Client: The target is a DinB-like domain-containing protein from Actinomycetota, possibly a single domain of it.

Target sequence: MITPDTKDWTWVLERPCAECGFDSGALGWEEVPALVRANAASWCDVLSAGVRLRTRPRPDRWSVLEYACHVRDALRLLDERLVLTLTEDEPTYDDWDQDRAAVDGRYNDQDPSTVATDLSIAAERVATRLDQLPDGAVHRSGRRSDGVRFTVETLVRYFVHDVVHHLHDVSAPAAGR

Starting minibinder: MDKRKRRALKFFIRMVRRLGRQYLKAAKELKEEGNEEALKKIFKIFMSRVKNLFKFFAPILLQ

Predicted starting complex, target first:
Amino acid sequence: MITPDTKDWTWVLERPCAECGFDSGALGWEEVPALVRANAASWCDVLSAGVRLRTRPRPDRWSVLEYACHVRDALRLLDERLVLTLTEDEPTYDDWDQDRAAVDGRYNDQDPSTVATDLSIAAERVATRLDQLPDGAVHRSGRRSDGVRFTVETLVRYFVHDVVHHLHDVSAPAAGR
Amino acid sequence: MDKRKRRALKFFIRMVRRLGRQYLKAAKELKEEGNEEALKKIFKIFMSRVKNLFKFFAPILLQ
């Protein structure tokens, strides 16, 4: 069972992530869709290689396949929040319990090839939506249930860190032996 | 080099360094185990990951 990660990662919008090296401020907004696509390509390559995809390296870490399912679902959630934020005025986002989603979804039982396809589709949907944002839409906002306010831009950058960060999580499975 | 491009270069270098350290550690362990099939796979993943990083950053860094 994975130990819940309850950290508030919003600080990554202001400074580089010490763990994965992600630096939101190094990227112009126009470069973010390309990063979403590049991240998905890397996830698909990891899934196609087939090395111990279902092995949890420790009781408190997901397998490669579980992290890939999480990334797929995080990208789906991002697009849902984007749609909500573009169509409603100052919406409040529903909470997402990523640990419960992993259990309910039986992430480690899913088919790696299907996960790769679905992750790629989810990423492309986000990237295309960002490419096609109406003028000024980047400043529209919504709130998490805890009151944290996001614009479209900060919401996207927040989620993109998550999906990039987890590539580094799975690149360390050798530490688990 | 302008300020944003320099920051992007640092970002790229940081990611490549971390990826390289993770790869070298994994490769050393697999070599000691004699697991040649896994060694081939992690090398392929490492090269693919570096290629994807370069494809993303090259337009930013090289204009």
């Amino acid at each position: 069972m994975i130990t819940p990660d309850t950290k508030d990662w919003t600080w990554v919008l202001e400074r580089p992530c010490a763990e994965c090296g992600f630096d939101s401020g190094a990227l112009g907004w126009e470069e973010v869709p390309a990063l979403v696509r590049a991240n998905a390509a890397s996830w698909c390559d990891v899934l196609s290689a087939g090395v111990r995809l279902r092995t949890r390296p420790r009781p408190d870490r997901w397998s490669v396949l579980e992290y890939a399912c999480h990334v797929r679902d995080a990208l789906r959630l991002l697009d849902e929040r984007l749609v909500l934020t573009l169509t409603e005025d100052e919406p409040t986002y529903d909470d997402w319990d990523q640990d419960r989603a992993a259990v309910d979804g039986r992430y480690n039982d899913q088919d790696p090839s299907t996960v790769a396809t679905d992750l790629s589709i989810a990423a492309e949907r986000v990237a295309t939506r960002l490419d096609q944002l109406p003028d000024g839409a980047v400043h529209r906002s919504g709130r998490r249930s805890d009151g944290v306010r996001f614009t479209v831009e900060t919401l996207v950058r927040y989620f993109v860190h998550d999906v990039v960060h987890h590539l580094h999580d799975v690149s360390a499975p050798a530490a688990g032996r | 080099m302008d300020k944003r491009k320099r920051r992007a270069l640092k970002f790229f270098i940081r990611m490549v360094r971390r990826l390289g350290r993770q790869y070298l550690k994994a490769a050393k362990e697999l070599k000691e185990e004699g697991n040649e099939e896994a060694l081939k796979k992690i090398f392929k993943i490492f090269m693919s990951r570096v290629k994807n990083l370069f494809k993303f950053f090259a337009p930013i860094l090289l204009q």

Consultant: All the complexes here are modeled, so both the structures and the binding outcomes are predictions rather than measurements.

Client: What does Asn52→Arg do in the binder's second helix?

Consultant: It is expected to enhance affinity. Asn52 hydrogen-bonds to target Ser42 and Asp45, whereas arginine lies against target Ala41 and Ser42 and forms a salt bridge with Asp45. Pairing with that acid probably outweighs the loss of a salt bridge between binder Arg4 and target Glu31. This mutant becomes the parent sequence.

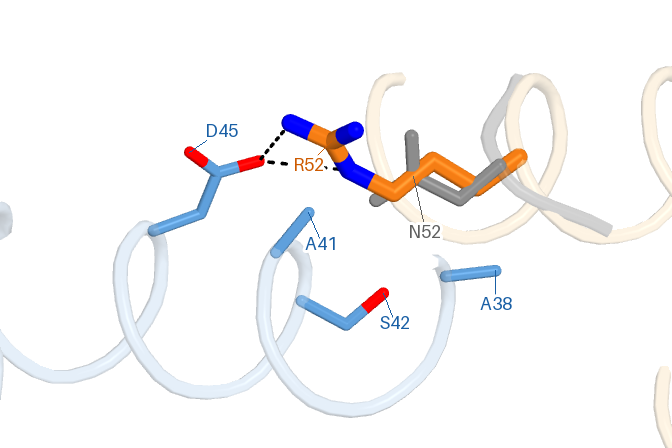
Asn52→Arg beside target Ala41, Ser42 and Asp45, with the old side chain gray, the new one orange and target residues blue. Dashes in these pictures mark polar contacts in a single prediction; the description keeps to bonds found in a majority of the models.

Client: How about Ala8→Ile, Met15→Asn, Ile42→Phe and Arg49→Leu together?

Consultant: Predicted affinity falls sharply, and the mutant has no reliable placement. In the parent sequence, Ala8 grazes target Ala26, Met15 rests on target Gly21 and His168, Ile42 on target Val51, and Arg49 on target Leu167. Added bulk or misplaced polarity could disturb these fits, but no swap can be singled out.

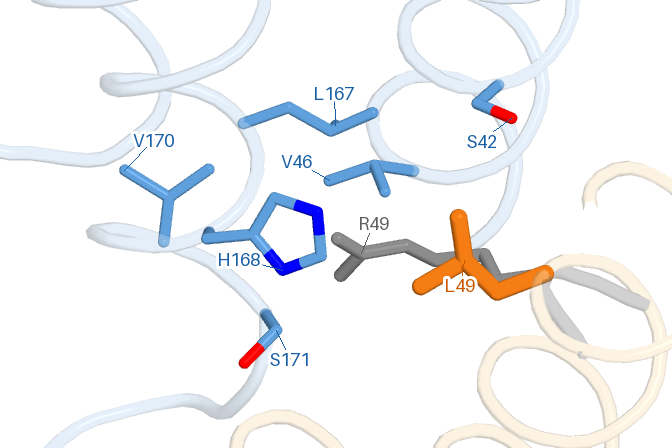
Arg49→Leu, overlaid on the parent pose, near target Leu167, His168 and Ser171.

Client: And Tyr23→Glu, Ala38→His, Ile45→Val and Phe56→Met?

Consultant: These are expected to reduce affinity greatly, leaving the binding mode uncertain. Binder Tyr23 has no lasting contact and Ala38 only brushes target Val51, while Ile45 meets target Val46 and Ala49. Phe56 covers target Leu27, Glu31, Ala34 and Leu35. A flexible methionine may fill that largely nonpolar patch less well, though the other swaps could also matter.

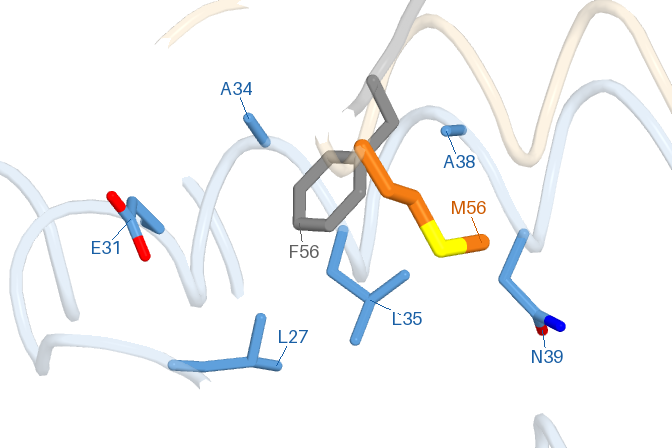
Phe56→Met, overlaid on the parent pose, facing target Leu27, Glu31, Ala34 and Leu35.

Client: What about Ala8→Phe, Leu30→Phe, Ile45→Leu and Arg49→Glu?

Consultant: A large loss of affinity is predicted, with no dependable complex. The phenylalanines add bulk where the binder just skims target Ala26 and Arg52, and leucine reshapes the side chain facing target Val46 and Ala49. Glutamate reverses the charge beside target Leu167, perhaps a poor choice for an acid-rich target. Their separate effects are unknown.

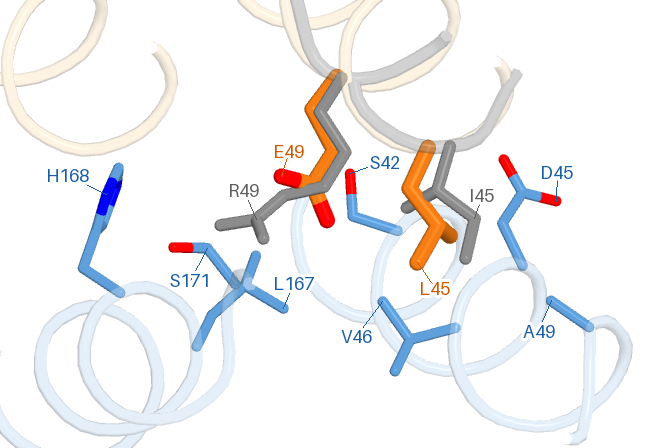
Arg49→Glu and Ile45→Leu, overlaid on the parent pose, near target Val46, Ala49 and Leu167.

Client: What follows from Arg14→Leu with Gln22→Thr, in the first helix?

Consultant: The pair is expected to reduce affinity. Arg14 lies on target Pro16 and Gly21, and Gln22 hydrogen-bonds to target Ser171 and the His168 backbone. Neither replacement holds a steady contact, possibly for lack of reach or suitable polar groups. The binder shifts, and its Arg7, Phe11 and Arg18 lose some packing too.

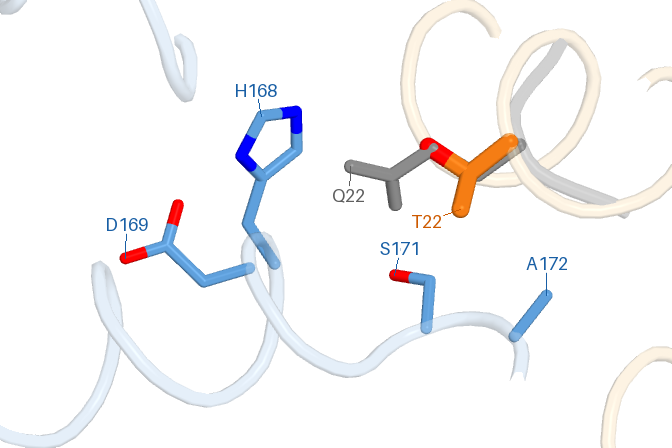
Gln22→Thr beside target His168, Ser171 and Ala172.

Client: And Phe11→Met with Gln22→Asn?

Consultant: Here the prediction is enhanced affinity. Methionine keeps the ring's contacts with target Phe22, Asp23, Ala26 and Leu27, giving up Gly21. Asparagine trades glutamine's hydrogen bonds for packing against target Ser171 and Ala172, and binder Arg4 reaches target Ala26. A better overall fit is possible, but the contacts don't clearly explain the gain. Both swaps enter the parent sequence.

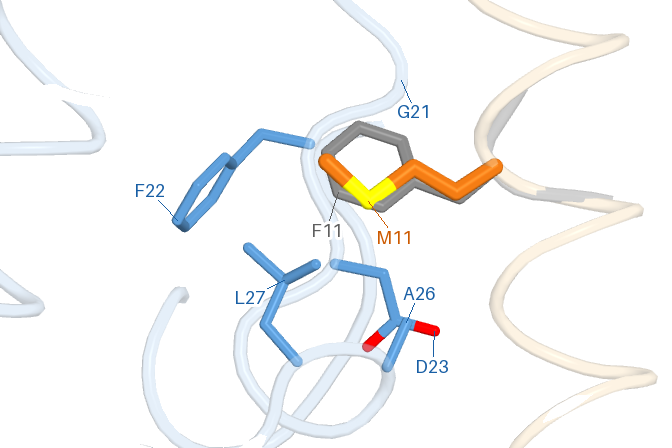
Phe11→Met against target Phe22, Asp23, Ala26 and Leu27.

Client: What does Arg14→His do alone?

Consultant: Predicted affinity stays about the same. Arginine touches target Pro16 and Gly21 and hydrogen-bonds to the Gly21 backbone; histidine bonds to the backbone of target Ala18, Glu19 and Gly21. Binder Arg18 meanwhile loses its bond to target Ala18, so gains and losses may cancel. The parent sequence is unchanged.

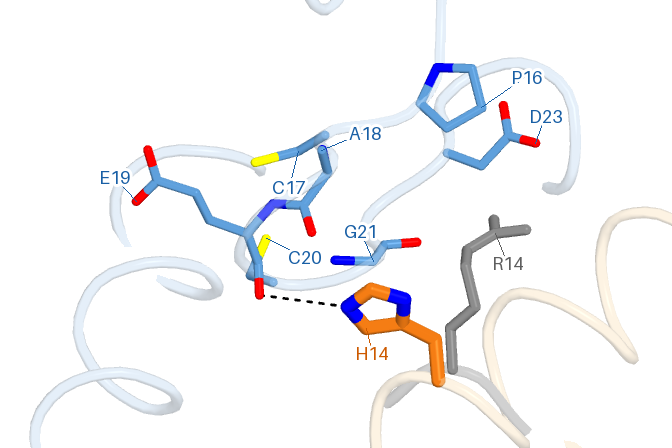
Arg14→His along the target loop containing Ala18, Glu19, Cys20 and Gly21.

Client: Suppose Arg14→His comes with Arg18→Ser, Ile45→Val and Ser48→Arg.

Consultant: That combination is expected to enhance affinity. His14 hydrogen-bonds to the backbone of target Glu19 and Gly21, while Ser18 leaves arginine's bonds to that loop behind and bonds to target His168. Val45 sits on target Asp45 and Val46 instead of Ala49. Arg48 turns serine's hydrogen bond with target Asp45 into a salt bridge, joining binder Arg52 at that acid.

The extra charge pairing is a plausible contributor, though it isn't isolated. Since histidine alone is neutral, the gain seems to need at least one of its companions. All four are carried into the parent sequence.

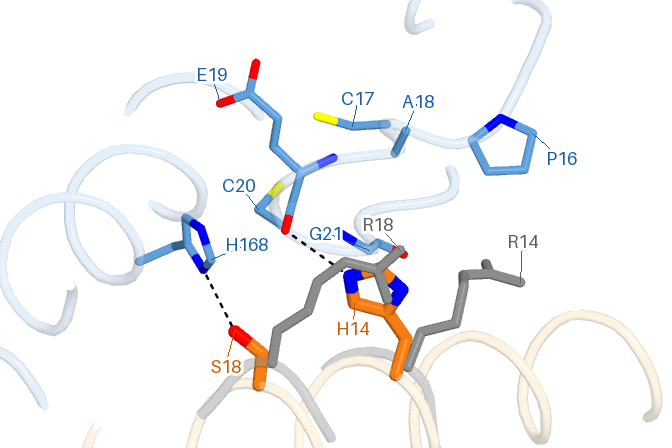
Arg14→His and Arg18→Ser near target Glu19, Gly21 and His168.

Client: How do Arg7→Leu, Lys25→Met, Glu29→Asn and Val45→Lys fare?

Consultant: Affinity is expected to drop steeply, and the models settle on no convincing arrangement. Leucine cannot keep Arg7's salt bridge with target Asp23, nor asparagine Glu29's with target Arg52. Lys25's contact with target Pro173 is also at stake, and Lys45 brings a charge beside nonpolar target Val46. Any of these could contribute.

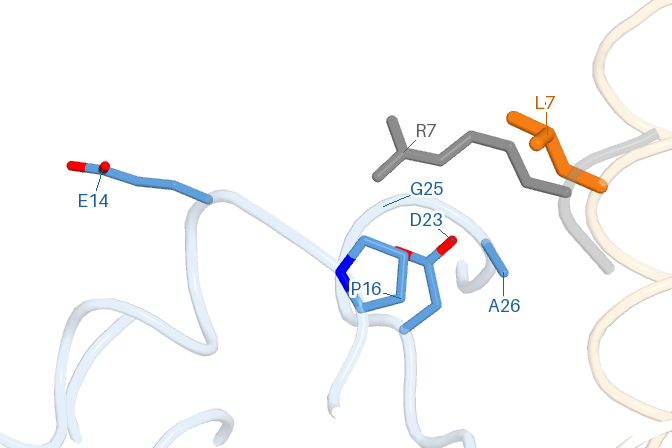
Arg7→Leu, overlaid on the parent pose, near target Asp23, Gly25 and Ala26.

Client: What about Arg4→Phe, Arg14's replacement His14→Ile, Lys25→Ile and Glu29→Trp?

Consultant: Much weaker binding is predicted, in a different orientation. Position 4 moves from target Ala26 to target Cys20, Phe22, Leu167 and His168. Ile14 loses histidine's backbone bonds and only grazes target Ala38, while positions 25 and 29 let go of target Pro173 and Arg52. The polar side chains may help hold the helix in register, which the new nonpolar contacts apparently cannot make up for.

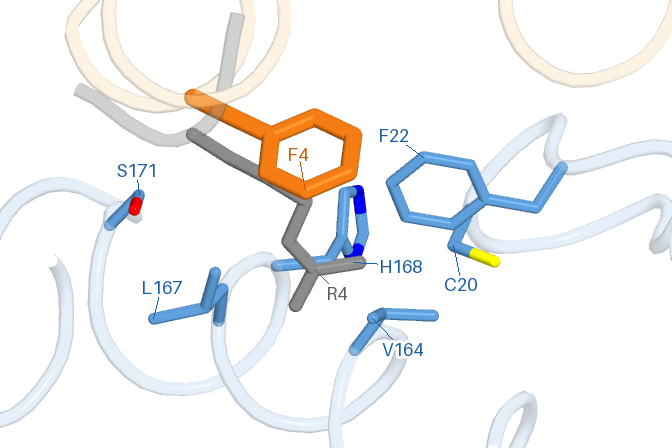
Arg4→Phe, with the old binder overlaid on the new pose, near target Cys20, Phe22, Leu167 and His168.

Client: And the binder's Ala38→Ser by itself?

Consultant: No real change in affinity is expected. Both small side chains touch target Val51, and the hydroxyl finds no hydrogen-bond partner on the target. Alanine stays.

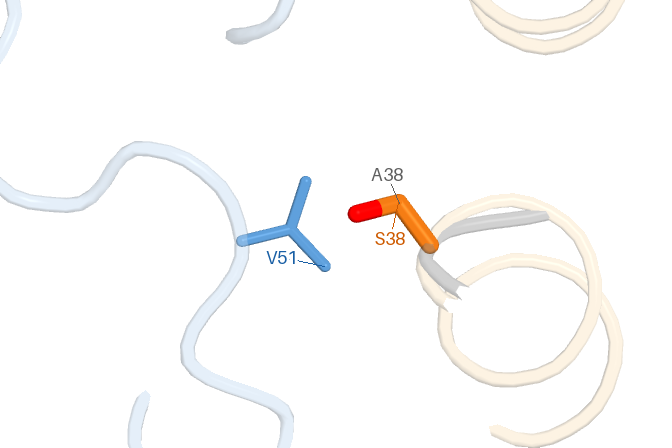
Ala38→Ser next to target Val51.

Client: What happens with Arg7→Leu, Met11→Phe, Met15→Tyr and Ser18→Ala?

Consultant: They are expected to reduce affinity heavily, and no trustworthy pose emerges. The swaps remove Arg7's salt bridge to target Asp23 and Ser18's hydrogen bond to target His168. Tyrosine may crowd the spot where Met15 lightly touches target Cys20, Gly21, Phe22 and Val164. Phenylalanine, replacing Met11 beside target Phe22 and Asp23, is accommodated in earlier designs, which makes it a weaker suspect.

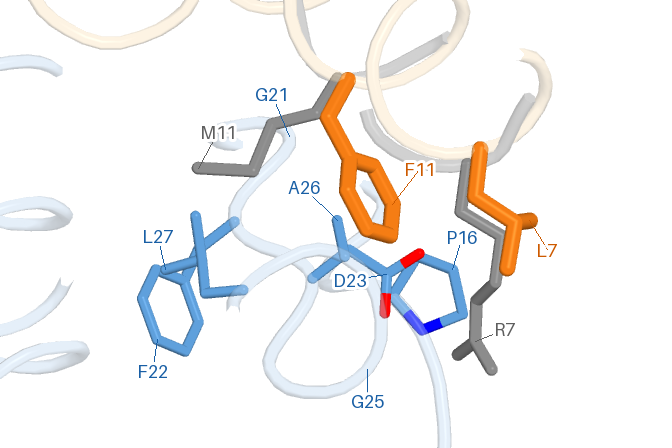
Met11→Phe and Arg7→Leu, overlaid on the parent pose, near target Phe22, Asp23 and Ala26.

Client: How about Asn35→Asp, in the binder's loop, with Ala38→Ser?

Consultant: The predicted affinity holds level. Asn35 has no stable partner, whereas aspartate forms a salt bridge with target Arg52, and Ser38 still touches target Val51. Binder Glu29 already pairs with that arginine in the parent sequence, so another acid may add little. Neither swap is kept.

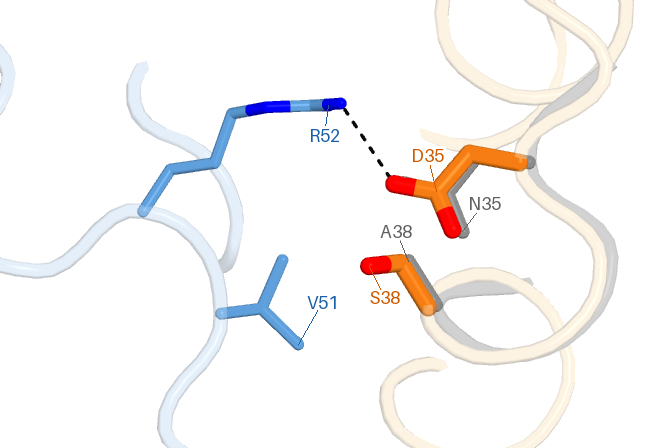
Ala38→Ser and Asn35→Asp near target Val51 and Arg52.

Client: And Met11→Lys with Arg49→Ile?

Consultant: This mutant is expected to lose a great deal of affinity, and its placement is unresolved. Lysine puts a charge where methionine nestles against target Phe22 and Asp23. Isoleucine cannot reproduce Arg49's hydrogen bond to target Ser171, and may not reach Leu167. Every mutant that replaces Arg49 fares badly, though always with other swaps present.

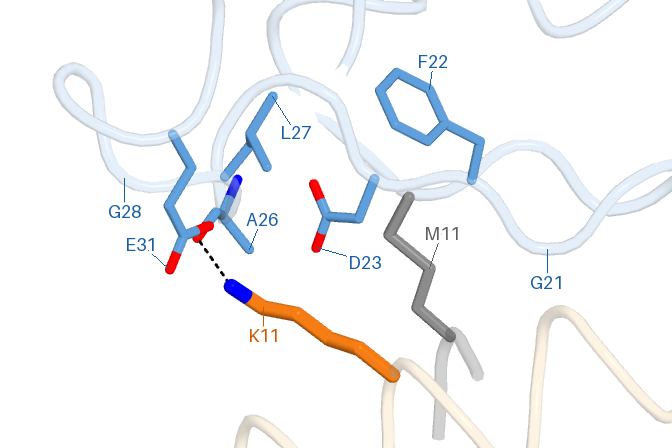
Met11→Lys near target Phe22, Asp23 and Leu27.

Client: What does Phe56→Trp do?

Consultant: On its own, it is expected to reduce affinity sharply. Phenylalanine spans target Leu27, Glu31, Ala34 and Leu35, but tryptophan retains only Leu35. The larger ring probably cannot seat itself there, suggesting that shape matters more than added nonpolar surface. Phe56 remains.

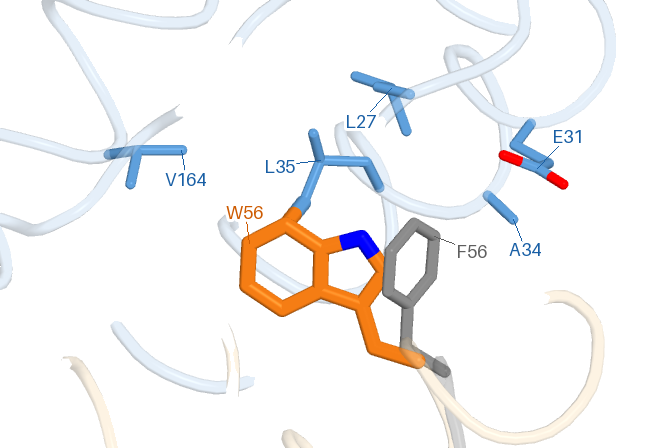
Phe56→Trp near target Leu27, Glu31, Ala34 and Leu35.

Client: And the binder's Ala26→Arg?

Consultant: Affinity is predicted to be essentially unchanged. Alanine makes no persistent contact, and arginine merely brushes target Val51, Val170 and Ser171 without finding an acidic partner. The swap is not adopted.

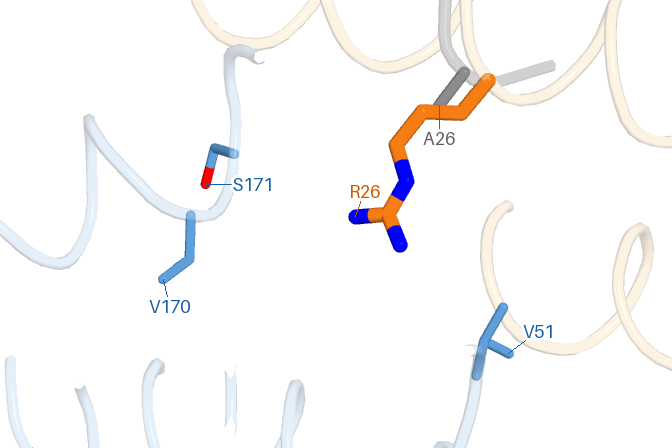
Ala26→Arg near target Val51, Val170 and Ser171.

Client: Which design is best overall?

Consultant: The one carrying Phe11→Met, Arg14→His, Arg18→Ser, Gln22→Asn, Ile45→Val, Ser48→Arg and Asn52→Arg. It is predicted to bind far better than the start, with a well-defined modeled interface.

Final sequence: MDKRKRRALKMFIHMVRSLGRNYLKAAKELKEEGNEEALKKIFKVFMRRVKRLFKFFAPILLQ

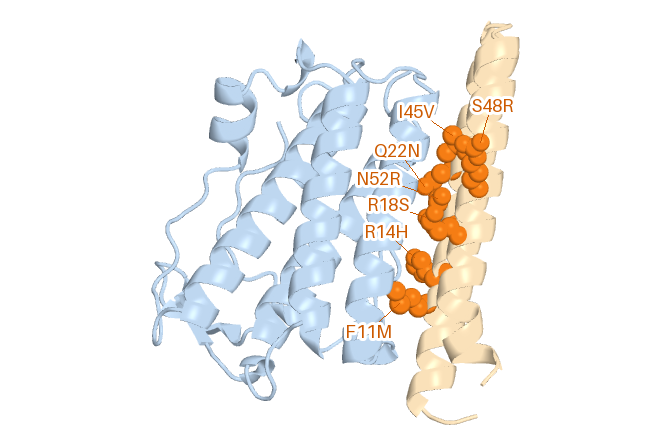
The final complex, with the target pale blue, the binder pale orange and side chains that differ from the start as orange spheres.

Client: What does this target want from a binder?

Consultant: On the binder's second helix, the predictions favor arginine at 52 to pair with target Asp45, and phenylalanine at 56 for the patch around target Leu27 and Leu35. These have the clearest support, from single swaps. Mutants with several swaps also favor Arg48 at the same acid, Val45 against target Val46, and Arg49 reaching target Leu167 and Ser171.

On the first helix, they favor Arg7 at target Asp23, a nonpolar residue such as methionine at 11, and histidine or arginine at 14 for the target loop's backbone. Small polar Ser18 and Asn22 suit target His168 and Ser171, and an acid at 29 complements target Arg52.

The models offer no gain from Arg26, Asp35 or Ser38 on the binder. They argue against tryptophan at 56 and, more tentatively, against replacing Arg49 or trading the polar anchors at 7, 14 and 29 for side chains that cannot keep their bonds.